The target is a bacterial YdeI/OmpD-associated family protein, or possibly one domain of it: MSADPSGLRRPRHPIPDFVMTALNERGLMKAYKARPAYQQNDYIGWINQAKRQETREKRLRQMLDELEAGGVYMNMKHPASERA

The starting binder is a nanobody, numbered sequentially along its chain: DVQLVESGGGLVQAGGSLGLSCAASGTKFLIVEMGWYRQAPGKQREMVATSYLSGRTEYADSAKGRFTISRDNAKNTVYLQMNSLKPEDTAVYYCNYRVADESDYTYDYWGQGTQVTVSS

Co-folded model of the target and the binder:
């Protein structure tokens, strides 16, 4: 019953070390943490589900590129994260 | 305002198959997760399968290899194909849509449920 009137904040999954390293190396940790939990968690799960290293690296690179560009999530427009 | 309509439940013999569908209407917000949960008598509601915007899926261990979730984003519809059904799959099956606004919050919407009964 004690629901948040605006909805539920979802827990954020721990960032794997290799993802954390890549975020820090590109200076994107602040941009990552500014994304909603559903994006953070889906990025992590999506990267981890890759069976081949090449696919995992491509997915990591896509996340980093989208964070740097802003306004995009999984090739879809996301106006709330646009960089002014 | 989101309204969810499940269909496809029923009675089936063990080893049989059923397909469930759930269509959403009434939302302008992004549906970020679509999933299926179930609740058997005397048990807590449990996740069966979830589909994410990335195309990633997750399954409960009890469903892996037998159930397949799929989604049609254009129709805001999620499907669950259930094969090799067992009596322990008997439950009320609920679809769940998770909708995001532009903040850090998400909202869960639940269907009313459809009964699946698997006889031995």
């Amino acid at each position: 019953m004690s629901a948040d009137p605006s909805g539920l904040r979802r827990p954020r999954h721990p960032i794997p070390d290799f993802v954390m390293t890549a975020l820090n190396e590109r200076g994107l940790m602040k941009a990552y943490k500014a994304r909603p939990a559903y994006q953070q968690n889906d990025y992590i799960g999506w990267i981890n589900q890759a069976k081949r290293q090449e696919t995992r690296e491509k997915r990591l690179r896509q996340m980093l590129d989208e964070l740097e560009a802003g306004g995009v999530y999984m090739n879809m427009k996301h106006p709330a994260s646009e960089r002014a | 305002d989101v309204q969810l309509v499940e269909s496809g439940g029923g009675l089936v013999q063990a080893g049989g198959s059923l397909g469930l569908s759930c269509a959403a209407s009434g939302t302008k917000f992004l549906i970020v997760e679509m999933g299926w949960y179930r609740q058997a008598p005397g048990k807590q509601r449990e996740m069966v399968a979830t589909s994410y915007l990335s195309g990633r899926t997750e399954y409960a261990d009890s469903a892996k290899g037998r159930f397949t979730i799929s989604r049609d984003n254009a129709k805001n519809t999620v499907y669950l194909q259930m094969n090799s059904l067992k009596p322990e799959d008997t439950a009320v099956y609920y679809c769940n849509y998770r909708v995001a606004d532009e903040s850090d919050y998400t909202y869960d919407y639940w269907g009313q449920g459809t009964q699946v009964t698997v006889s031995s």

Every structure and binding outcome here comes from computation rather than experiment.

Q: Is the p.Arg56Met, p.Thr106Asp mutant predicted to bind more tightly than the parent sequence, here the starting nanobody?

A: No, far less tightly, and it cannot be placed reliably on the target. In the parent, Arg56 of CDR2 forms a salt bridge with target Asp42 and lies along Gly45 and Gln49, while Thr106 of CDR3 rests against target Tyr38. Methionine cannot make that bridge, and aspartate brings charge to an aromatic contact. Either could be responsible.

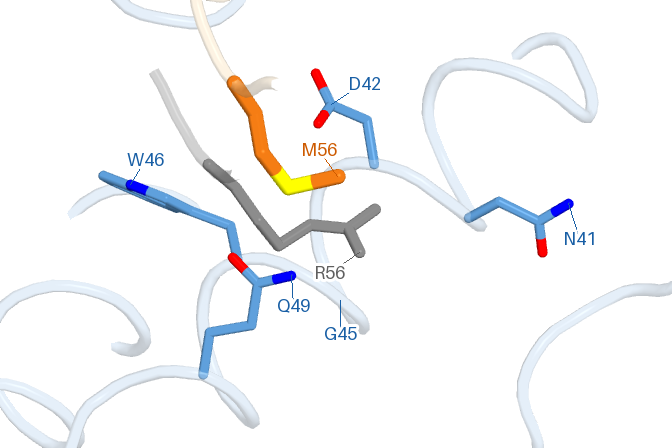
The p.Arg56Met site near target Asp42, Gly45 and Gln49, with the old side chain gray, the new one orange and target residues blue. Dashes in these pictures mark polar contacts in a single prediction; only those that persist from model to model count as bonds in the text.

Q: Does p.Arg56Glu raise, lower or preserve predicted binding?

A: It lowers it sharply, leaving no trustworthy binding arrangement. Reversing the charge removes the salt bridge and would set a carboxylate beside target Asp42, so repulsion is a likely cause.

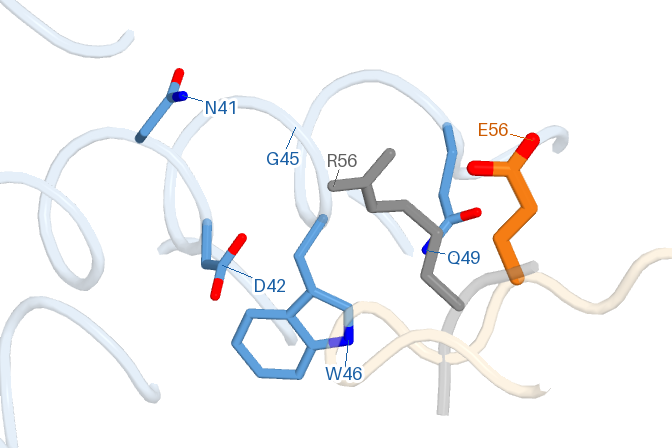
The p.Arg56Glu site with target Asp42, Gly45 and Gln49.

Q: Should p.Thr57Ile go into the affinity-maturation round?

A: It is optional; predicted binding seems unaffected, and the parent stays. This CDR2 residue hydrogen-bonds to target Gln49 through the backbone, both before and after, which probably explains why the side-chain swap matters so little.

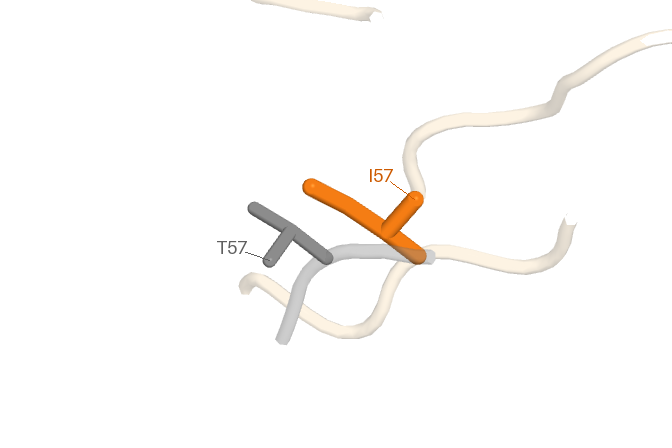
The p.Thr57Ile site, with no target residue near enough to draw.

Q: Would p.Leu53Arg make the binder better?

A: Probably not; the prediction looks far worse, and the complex becomes uncertain. Leu53 of CDR2 nestles against target Tyr73 and Met76. A long, charged side chain is presumably a poor match for that greasy patch.

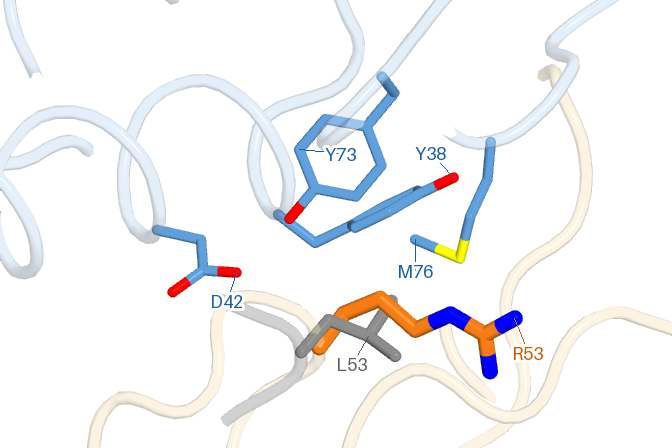
The p.Leu53Arg site with target Tyr38, Asp42, Tyr73 and Met76.

Q: Where does the p.Val32Ala, p.Asp104Asn mutant land relative to the parent sequence?

A: Far below it in predicted binding, with no dependable placement. Val32 of CDR1 leans on target Tyr38, and Asp104 of CDR3 on target Pro36. Alanine offers the ring less nonpolar surface and asparagine removes a charge, but their effects cannot be separated.

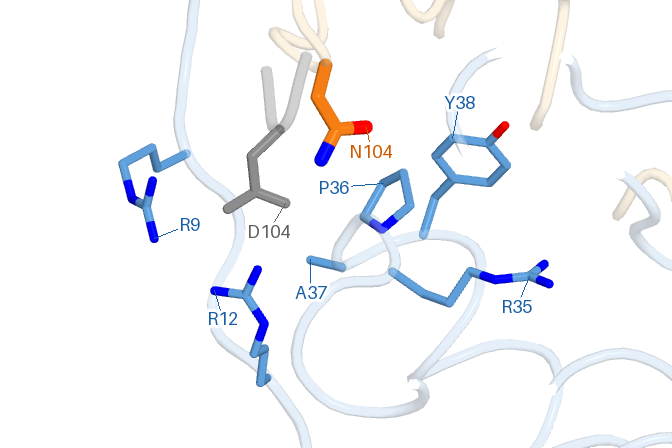
The p.Asp104Asn site, overlaid on the parent's pose, with target Arg35, Pro36 and Tyr38.

Q: Is the p.Glu58Arg, p.Tyr107His mutant expected to bind more tightly than the parent sequence?

A: No, much less tightly, and its position on the target is unresolved. Glu58 of CDR2 only grazes target Gln49, and Tyr107 of CDR3 has no lasting contact with the target, so the contacts do not explain the loss.

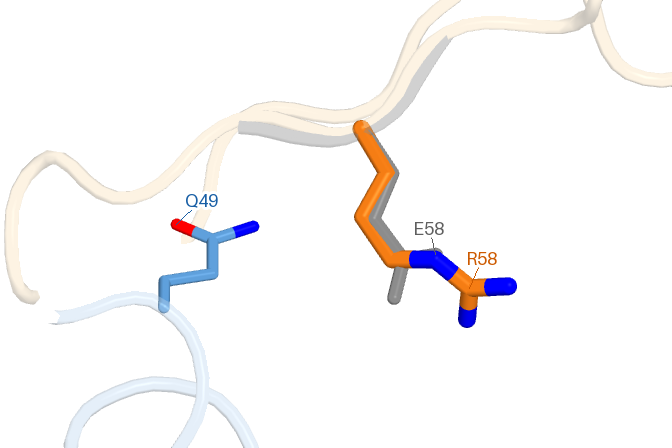
The p.Glu58Arg site, overlaid on the parent's pose, with target Gln49.

Q: Does p.Arg98Lys raise, lower or preserve modelled binding?

A: It lowers it greatly, and no convincing complex emerges. Arg98 of CDR3 presses against target Arg10 despite their like charges. Lysine keeps that repulsion and may fit less well, though the size of the drop is unexplained.

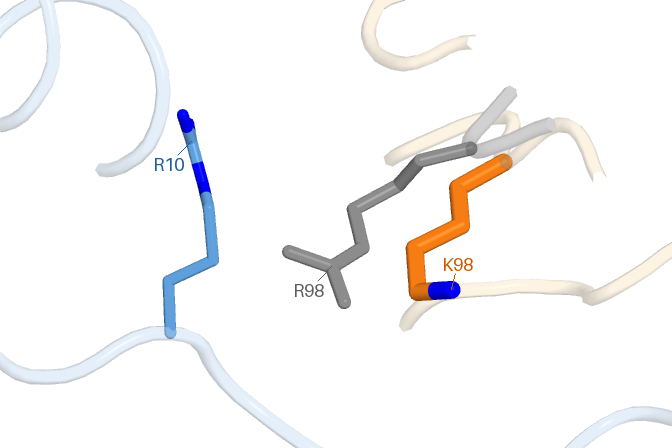
The p.Arg98Lys site with target Arg10.

Q: Should p.Arg56Tyr go into the affinity-maturation round?

A: Yes; it seems to boost predicted binding, and this mutant becomes the parent sequence. The salt bridge to target Asp42 disappears, but the tyrosine keeps contact with Gly45 and Gln49, adds Trp46, and both touches and hydrogen-bonds to His13. Elsewhere, binder Leu30 meets target Met76 and binder Tyr52 meets target Asn41. A broad ring with a polar tip apparently serves this site better than a positive charge.

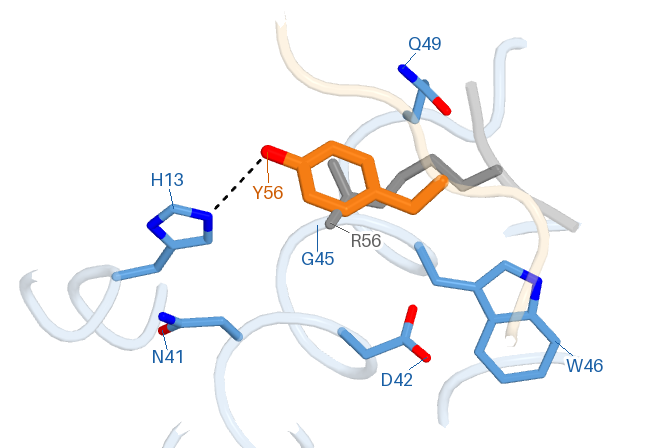
The p.Arg56Tyr site with target His13, Asp42, Gly45, Trp46 and Gln49.

Q: Would p.Glu58Asp make the binder better?

A: Probably not; predicted binding looks worse. Glu58 now just brushes target His13, whereas the shorter aspartate hydrogen-bonds to it. The contacts do not account for the decline, a reminder that an added hydrogen bond need not be a net gain.

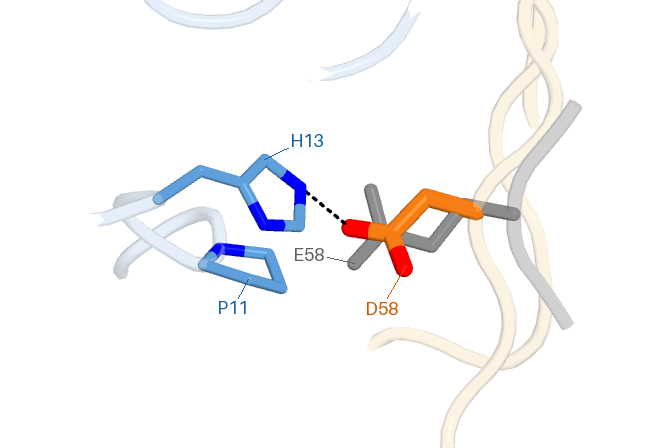
The p.Glu58Asp site with target Pro11 and His13.

Q: Where does the p.Leu53Ile, p.Tyr105Thr mutant land relative to the parent sequence?

A: Above it in predicted binding, so both changes are carried forward. Like the leucine, Ile53 makes a backbone hydrogen bond to target Asp42 and touches Tyr73 and Met76, but it also reaches Met74. Position 105 in CDR3 has no persistent target contact with either side chain. Fuller coverage of the nonpolar patch is a plausible reason, although neither change is tested alone.

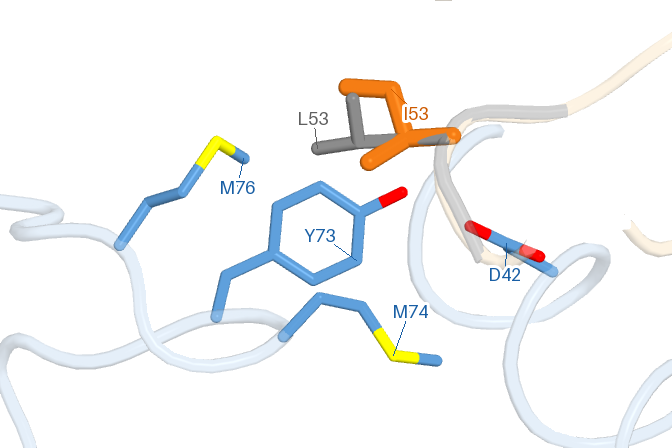
The p.Leu53Ile site with target Asp42, Tyr73, Met74 and Met76.

Q: Is the p.Thr57Pro, p.Asp108Ile mutant predicted to bind more tightly than the parent sequence?

A: No, far less tightly, with no reliable docking. Proline lacks an amide hydrogen and restricts the backbone, which could disturb the bond from position 57 to target Gln49. Asp108 of CDR3 only skims target Asp4 and Leu8 in this parent, but it pairs with Arg10 in the starting design, as isoleucine cannot. Either change may be at fault.

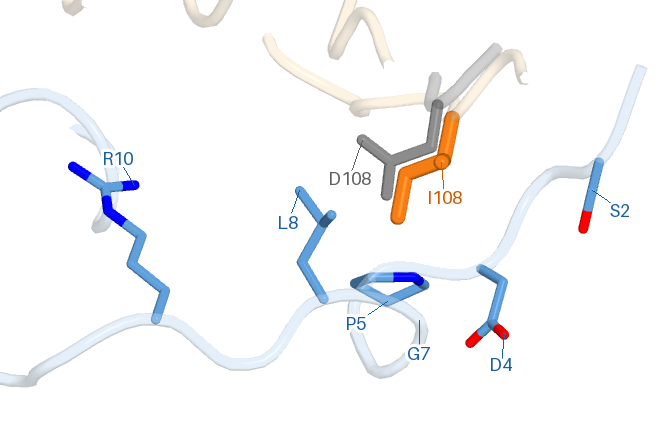
The p.Asp108Ile site with target Asp4, Leu8 and Arg10.

Q: Do p.Glu33Asp and p.Tyr52Lys together raise, lower or preserve predicted binding?

A: They lower it steeply. Glu33 of CDR1 forms a salt bridge with target Arg10; Asp33 loses it and sits near the like-charged Asp42. In CDR2, Lys52 gains a salt bridge to Asp42 but gives up the tyrosine's contact with Asn41. Binder Ile53 also loses its backbone bond to Asp42, while binder Asp104 picks up target Tyr38. The new contacts evidently do not cover the losses.

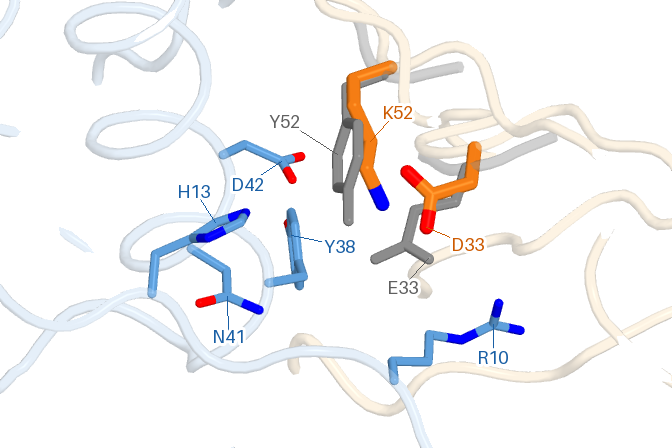
The p.Tyr52Lys and p.Glu33Asp sites with target Arg10, Asn41 and Asp42.

Q: Should p.Glu33Asp on its own go into the affinity-maturation round?

A: No; it seems to undermine predicted binding severely, even without the lysine. Asp33 keeps the salt bridge to target Arg10 but not the glutamate's snug fit against it. Binder Tyr52 loses target Asn41, and Ile53 loses its backbone bond to Asp42. The shorter side chain may reach Arg10 only by shifting the neighboring CDR2.

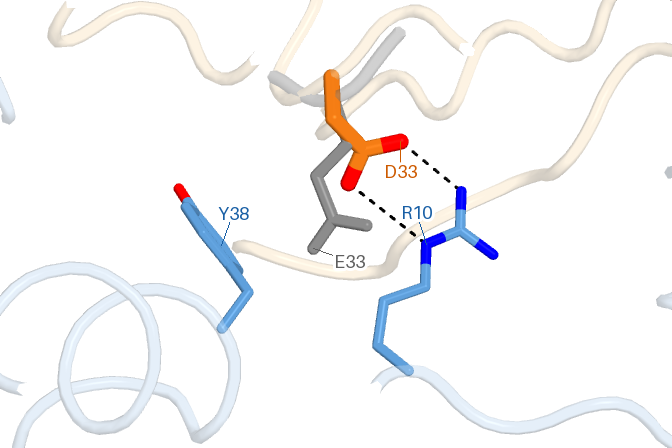
The p.Glu33Asp site with target Arg10 and Tyr38.

Q: Would p.Tyr56Leu make the binder better?

A: Probably not; the prediction looks much worse. Leucine still touches target Gly45 and Gln49 but loses His13 and Trp46. The Tyr52 contact with target Asn41 and the Ile53 backbone bond go too, although binder Asp104 gains target Tyr38. Nonpolar bulk alone seems insufficient here.

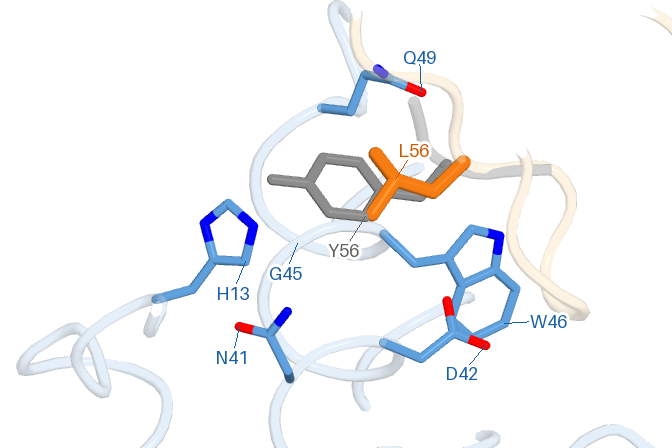
The p.Tyr56Leu site with target His13, Gly45, Trp46 and Gln49.

Q: Where does the p.Arg98Leu mutant land relative to the parent sequence?

A: Above it in predicted binding, and it becomes the new parent. Arg98 holds a positive charge near target Arg10, whereas leucine lies against that residue with no charge. Binder Asp104 gains contact with target Tyr38, and framework Tyr37 of the binder loses a hydrogen bond to Arg10. Relief of repulsion, which lysine could not offer, is the likely benefit.

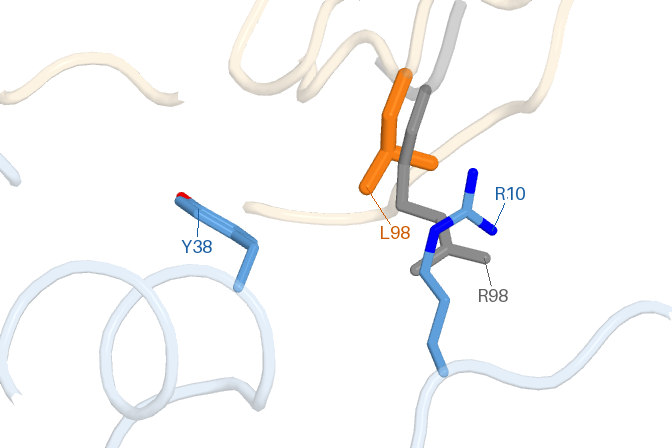
The p.Arg98Leu site with target Arg10 and Tyr38.

Q: Is the p.Tyr56His mutant expected to bind more tightly than the parent sequence?

A: No, less tightly. Histidine keeps target Gly45, Trp46 and Gln49 and hydrogen-bonds to Asp42, but it no longer reaches His13. Again binder Tyr52 loses Asn41 and Ile53 its backbone bond. A smaller ring appears to do only part of tyrosine's job.

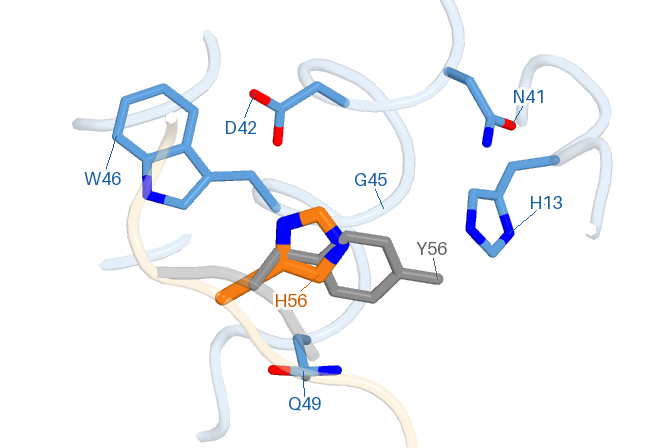
The p.Tyr56His site with target His13, Asp42, Gly45, Trp46 and Gln49.

Q: Do p.Gly55Ile and p.Leu98Ile together raise, lower or preserve modelled binding?

A: They lower it greatly, although the contacts show little reason. Ile98 meets target Arg10 as leucine does. In CDR2, Gly55 grazes target Gln49, and Ile55 adds only faint contact with Trp46 and Arg59. The loop may need glycine's backbone freedom, but neither change is isolated.

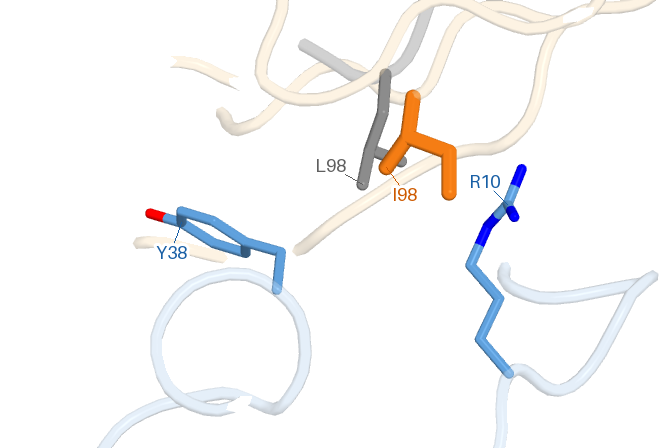
The p.Leu98Ile site with target Arg10 and Tyr38.

Q: Should p.Tyr52Gln and p.Ile53Thr go into the affinity-maturation round?

A: No; together they seem to weaken predicted binding. Gln52 keeps target Asp42 but loses Asn41. Thr53 retains the backbone bond, Tyr73 and Met74 but loses Met76. Binder Glu33 settles against target Arg10, while Glu58 loses a hydrogen bond it has to His13 in this parent. Both replacements are smaller and more polar, so thinner packing is a plausible cause.

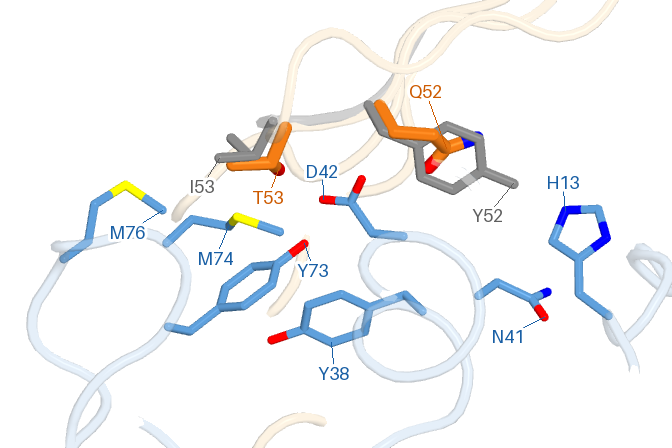
The p.Ile53Thr and p.Tyr52Gln sites with target Asn41, Asp42, Tyr73, Met74 and Met76.

The best design carries p.Leu53Ile, p.Arg56Tyr, p.Arg98Leu and p.Tyr105Thr. Its predicted binding is far better than that of the starting nanobody, and its interface is modelled with confidence.

Its sequence is: DVQLVESGGGLVQAGGSLGLSCAASGTKFLIVEMGWYRQAPGKQREMVATSYISGYTEYADSAKGRFTISRDNAKNTVYLQMNSLKPEDTAVYYCNYLVADESDTTYDYWGQGTQVTVSS

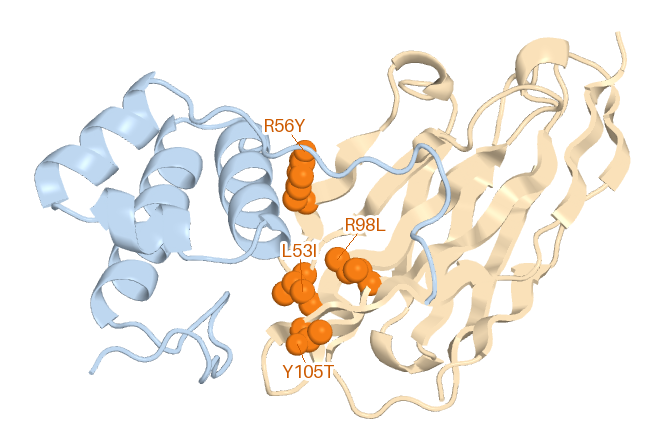
The whole final complex, with the target pale blue, the binder pale orange and the changed side chains as orange spheres.

The predictions favor a CDR2 fitted closely to the target's helical surface around Asp42. Tyrosine is the best residue tried at binder position 56, spanning target Gly45, Trp46 and Gln49 and hydrogen-bonding to His13. Position 53 appears to want a branched, nonpolar side chain for target Tyr73, Met74 and Met76. Binder Tyr52 covers Asn41 and Asp42, Ser54 and the Ile53 backbone hydrogen-bond to Asp42, and position 57 holds Gln49 through its backbone with either threonine or isoleucine.

Around target Arg10, the predictions favor acidic or uncharged partners: the full reach of Glu33, a salt bridge from Asp108, a hydrogen bond from Asn96 and leucine at 98. Target Tyr38 is enclosed by binder Val32, Ala100, Asp104 and Thr106, with Asp104 also bonding to His78, while framework Tyr37 and Trp110 of the binder rest against target Leu8.

The predictions argue against a positive charge at 53 or 98, an acid or a smaller replacement for tyrosine at 56, and shortening Glu33 or Glu58. Changes such as proline at 57 or isoleucine at 55 are suspect, but are seen only in pairs. Throughout, a new salt bridge or hydrogen bond appears to be a poor trade when it costs the surrounding fit.